Client: My target is a thioredoxin family protein from the Bacteroidota/Chlorobiota group: MRFGVIPDNADARMTAARPVLLEFSTGWCGSCQTVDAVIRAWAEQEGRYFDVVRIDAEAYPAVTKIHHVYSVPTLILFQSGVECWRHSGVLTVRELREALRPYSTGKQKS

The starting design is an 87-residue minibinder: DESEEEEEEEIKAILKRLIKYLDEGDYDKLLDVLEEFARRHPDFSNYPYIIRSMFRTLIKEGDKELLDELRKEVKEFIEEMLKELSQ

How does it sit?

Consultant: Structures and binding changes alike are computed here, not measured experimentally. On the binder's third helix, N46, Y47, Y49 and I50 meet a target patch of T15, R18, V20 and V53, while M54 and L58 lean on the target helix around I66. From the binder's fourth helix, L66 and L70 reach that same helix, and E73 hydrogen-bonds to the backbone at its start.

Client: What does the replacement S53N do? Binder S53, on the third helix, only grazes target G81.

Consultant: It is predicted to boost binding and becomes the baseline, the design that new variants build on and are compared with. N53 hydrogen-bonds to the backbone of G81, and binder Y47 gains contact with target V20. The longer amide probably reaches a loop that serine cannot.

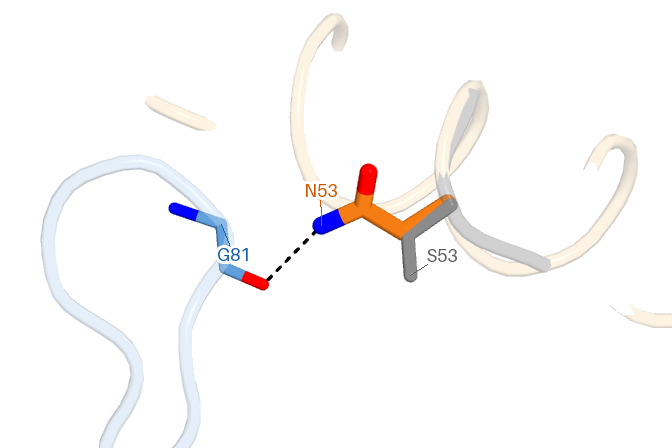
S53N beside target G81, with the old side chain overlaid in gray, the new one orange and the target blue. Throughout, dashed lines are the polar contacts of just the one model drawn; the discussion ignores those that don't recur across predictions.

Client: And L66F/E73V? Binder L66 touches target A62 and K65; E73 lies against Y60, P61 and A62 and bonds to the backbone of A62 and V63.

Consultant: This variant is a poorer predicted binder. F66 keeps leucine's partners, but V73 touches only Y60. The binder shifts, gaining salt bridges to target K65. The lost backbone bonds may outweigh those, though neither replacement is isolated.

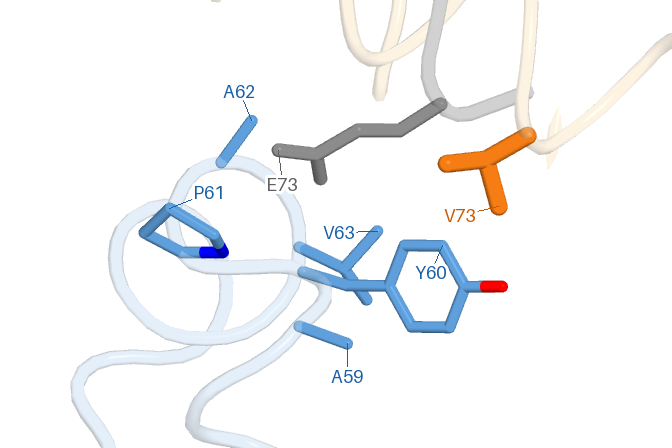
E73V beside target residues A59 through V63.

Client: What about E4D/L70F? Binder E4, on the first helix, has no lasting target contact; L70 skims target A62, V63 and I66.

Consultant: It underperforms in silico. D4 stays unengaged, while F70 rests on V63 and I66. The binder moves and its M54 loses V63, so the ring may crowd its neighbors.

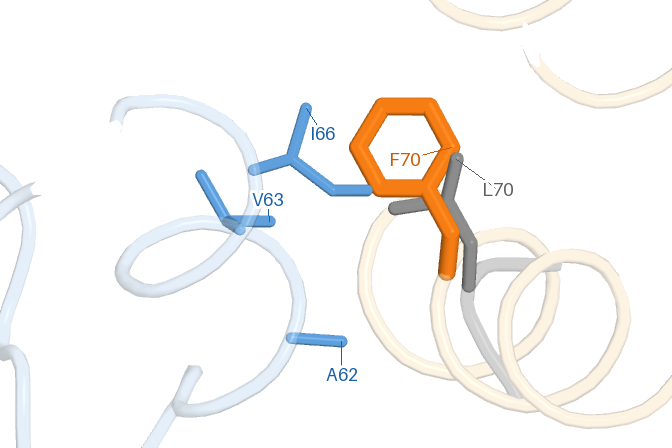
L70F with target A62, V63 and I66.

Client: How does Y49L/M54W fare? In the baseline, binder Y49 meets target S80 and G81, and M54 meets V63, I66 and H67.

Consultant: It is expected to be a much weaker binder. L49 hardly reaches its partners. W54 keeps methionine's and adds a hydrogen bond to H67, but the pose changes and binder E73 loses target P61. Tryptophan may be too bulky here, although the pair leaves the cause open.

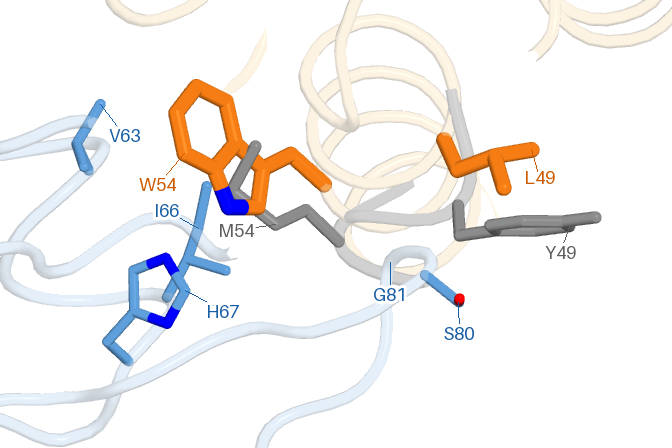
M54W and Y49L with target V63, I66, H67, S80 and G81.

Client: And E4K/F77W? Binder E4 is off the interface, and F77, on the fourth helix, brushes target V53.

Consultant: The pair is predicted to be tolerated, with binding about unchanged, so the baseline stays. K4 grazes target I6 and D8, and W77 meets M1, F3 and Y60 as the binder resettles. Contacts with the target's possibly flexible N-terminus may be worth little.

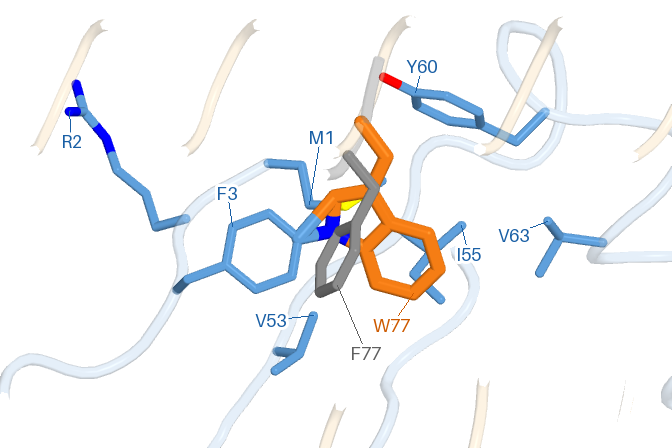
F77W with target residues including M1, F3, V53 and Y60.

Client: What of E73I/E80D? Binder E73 holds the target backbone at A62 and V63; E80, farther along the fourth helix, has no regular partner.

Consultant: That is predicted to diminish binding sharply. In an altered pose, I73 touches target Y60 and V63, and D80 just reaches I6. A helix's first turn exposes backbone NH groups, which likely suit a carboxylate; isoleucine's side chain cannot bond to them.

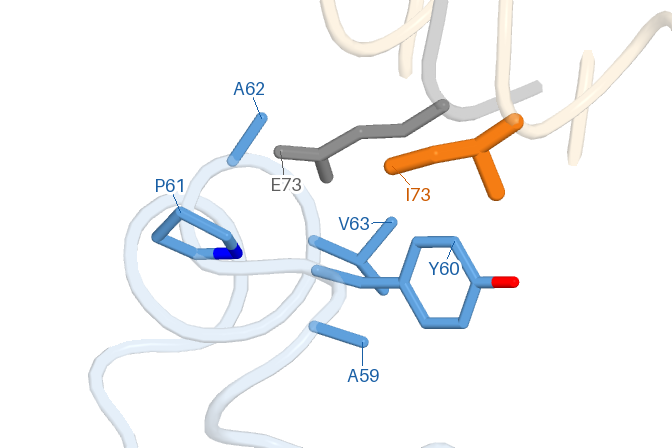
E73I against the target stretch from A59 to V63.

Client: And E73F/E84D? Binder E73 has those same backbone bonds, while E84, near the fourth helix's end, holds nothing on the target.

Consultant: This one is expected to be a weaker binder. F73 lies on target I55, Y60 and V63, and D84 remains free. The binder shifts and its E69 bonds to the backbone of A62, perhaps a partial substitute for the missing glutamate.

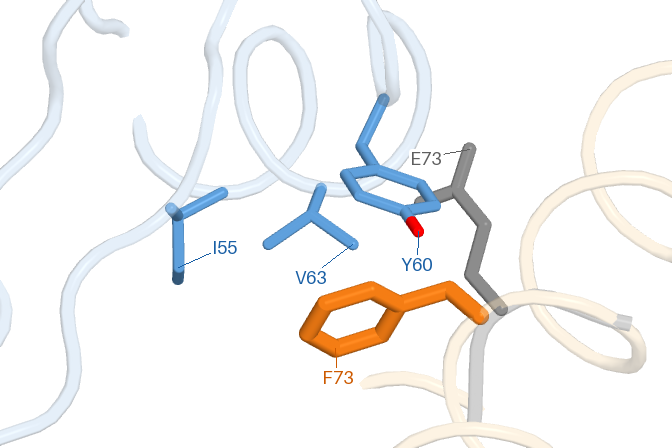
E73F with target I55, Y60 and V63.

Client: What does E73R do alone, replacing the glutamate bonded to target A62 and V63?

Consultant: It is predicted to be severely damaging. No reliable pose emerges, so there are no contacts to describe. This isolates position 73 as important, presumably because the positive end of the target helix favors a negative hydrogen-bond acceptor.

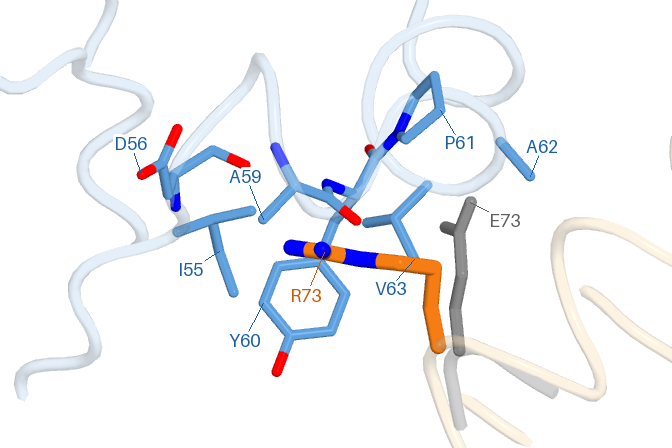
E73R laid onto the baseline pose, near target I55, D56 and A59 through V63.

Client: How about N46Y/E80R? Binder N46 touches target A17 and bonds to the backbone of R18 and S80; E80 is unpartnered.

Consultant: It performs about level in silico and is not carried forward. The pose adjusts, Y46 rests against A17, R18 and S80, and R80 hydrogen-bonds to target Y60. These gains may simply offset the lost backbone bonds.

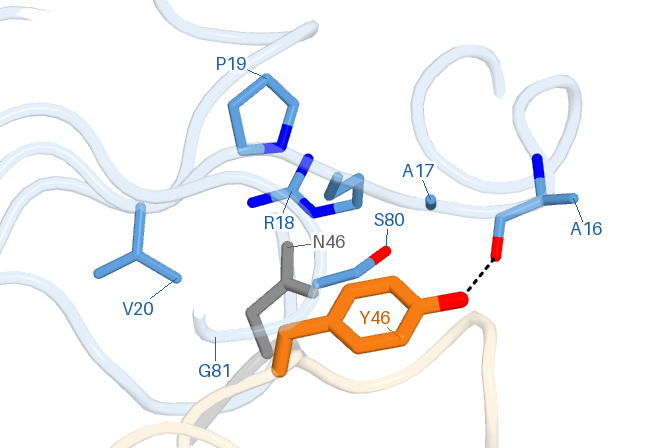
N46Y among target A16 through V20, S80 and G81.

Client: And N46L/E73M? Both binder residues bond to target backbone, N46 at R18 and S80, E73 at A62 and V63.

Consultant: The result is a far poorer predicted binder, which cannot be placed on the target with confidence. Losing E73 could be explanation enough, so leucine's share is unknown.

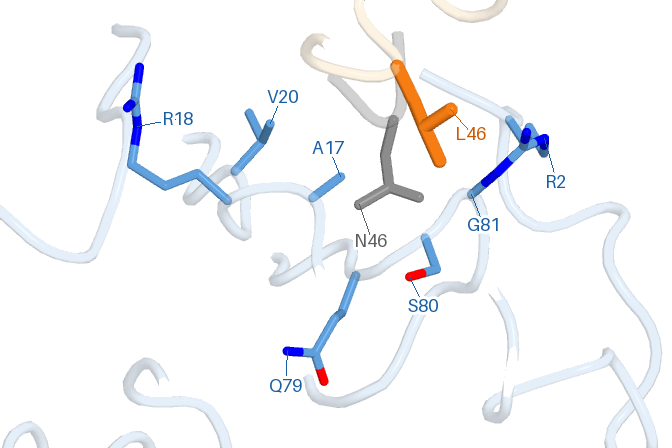
N46L near target residues including A17, R18 and S80.

Client: What happens with Y49L/L58V? Binder Y49 sits against target S80 and G81, and L58 against I66.

Consultant: It outperforms the baseline in silico and takes its place. L49 touches S80, and V58 keeps I66. Smaller hydrophobic side chains may seat the third helix more easily, though neither earns the credit alone. It also makes tryptophan the likelier problem in Y49L/M54W.

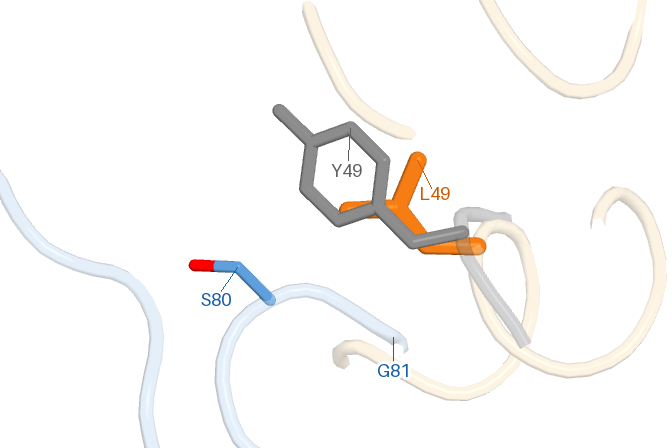
Y49L beside target S80 and G81.

Client: And L49Y/L66T? Binder L49 contacts target S80, and L66 now contacts A62 and I66.

Consultant: This is predicted to diminish binding greatly. Y49 still meets S80; T66 keeps I66 and hydrogen-bonds to target K65, but loses A62. A short polar residue probably covers this hydrophobic surface poorly, though restoring tyrosine may also cost something.

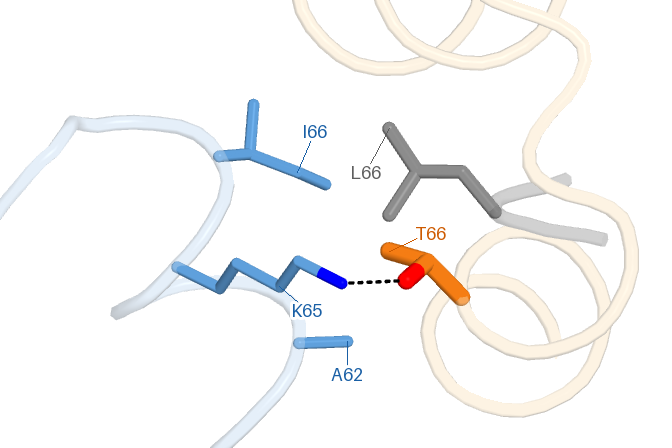
L66T with target A62, K65 and I66.

Client: What about Y47R/T57K, both on the third helix? Binder Y47 currently rests on target F3, and T57 makes no consistent contact.

Consultant: The variant is a better predicted binder and becomes the baseline. R47 forms a salt bridge with target D51 and lies along V53, while K57 brushes I66 and H68. Binder P42 and I50 gain target A16 and G81, respectively. Pairing with the strand's negative charge is a plausible reason, but K57 may contribute.

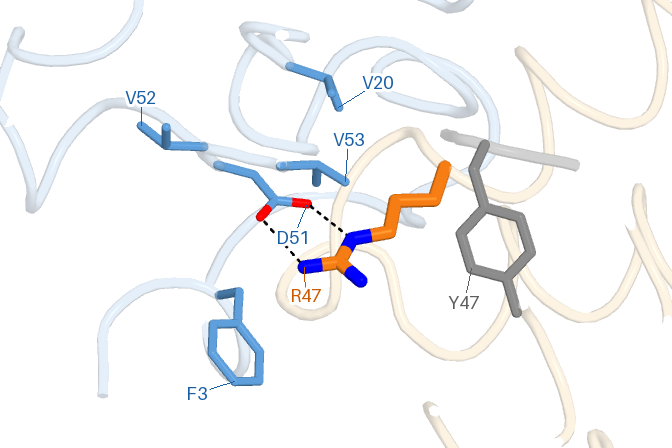
Y47R with target F3, V20 and D51 through V53.

Client: And A38M/P42F? Binder A38, on the second helix, is clear of the target; P42, in the following loop, touches target A16.

Consultant: They are predicted to be tolerated, without real gain, and are not kept. M38 finds no partner, and F42 only skims A16 and A17. As the pose shifts, target G81 trades binder I50 for L49. Added bulk at this edge seems to find little to grip.

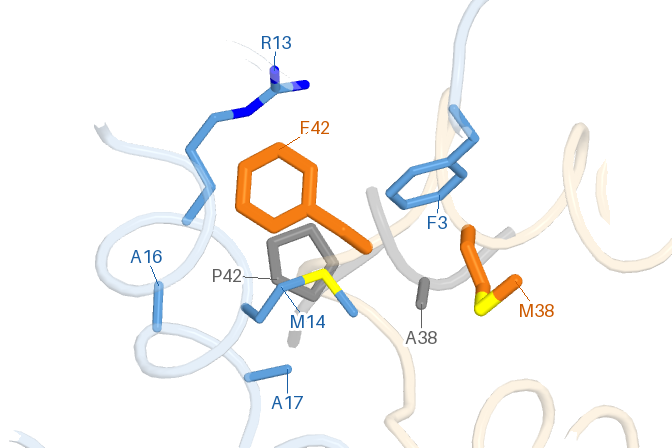
P42F and A38M with target F3, R13, M14, A16 and A17.

Client: How does E69Q/E76V do? On the binder's fourth helix, E69 lightly touches target A62, and E76 lightly touches Y60.

Consultant: It is predicted to be advantageous, and both replacements join the baseline. Q69 settles against A62, while V76 still only grazes Y60. So small a contact change hardly explains the result; less negative charge around binder E73 might help.

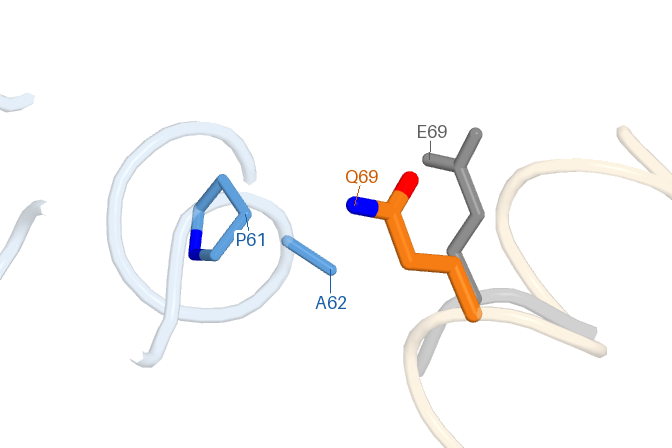
E69Q beside target P61 and A62.

Client: And R39L/L70G? Binder R39, on the second helix, just reaches target R13; L70 leans on I66.

Consultant: It underperforms badly in silico. L39 meets target I6, and G70 scarcely reaches A62. The binder repositions, losing the bonds from its S45 and R47 to target D51. Glycine removes a hydrophobic side chain and may loosen the helix, though R39L could share the blame.

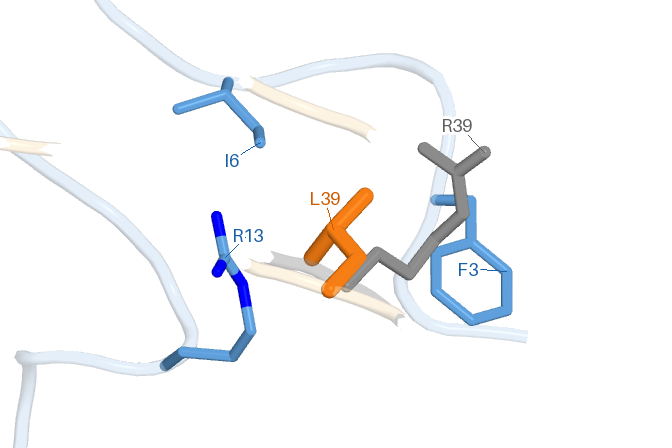
R39L with target F3, I6 and R13.

Client: Which design comes out best overall?

Consultant: The one carrying Y47R/Y49L/S53N/T57K/L58V/E69Q/E76V. It is expected to be a much stronger binder than the starting design, and its interface is predicted with confidence.

Its sequence is: DESEEEEEEEIKAILKRLIKYLDEGDYDKLLDVLEEFARRHPDFSNRPLIIRNMFRKVIKEGDKELLDQLRKEVKVFIEEMLKELSQ

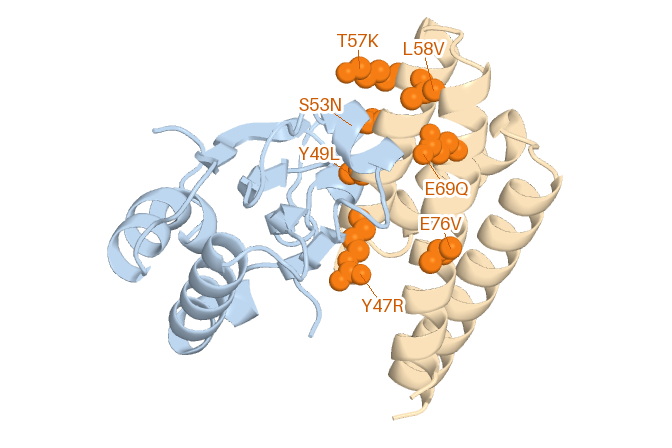
The whole final complex, with the target pale blue, the binder pale orange and the side chains that differ from the start as orange spheres.

Client: So what does this target want from a binder?

Consultant: The predictions most clearly favor glutamate at binder position 73, bonded to the backbone of target A62 and V63; every variant replacing it is a poorer predicted binder. Along that target helix, especially around I66, they favor moderately sized hydrophobic residues: binder M54, V58, L66 and L70. Binder L49 and I50 cover the neighboring target patch of M14, V20, F78, S80 and G81, and binder F77 rests on target V53.

Around this core they favor polar side chains with suitable reach, most directly binder N53 for the backbone of target G81. Binder R47 pairs with target D51, K57 bonds to target H68 and the I66 backbone, and Q69 touches target A62, though the evidence for these comes from paired replacements.

They argue against large rings at binder positions 54 and 70, threonine at 66 and glycine at 70, each seen only alongside another replacement. Extra contacts alone are a poor guide: no variant that shifts the pose is predicted to boost binding.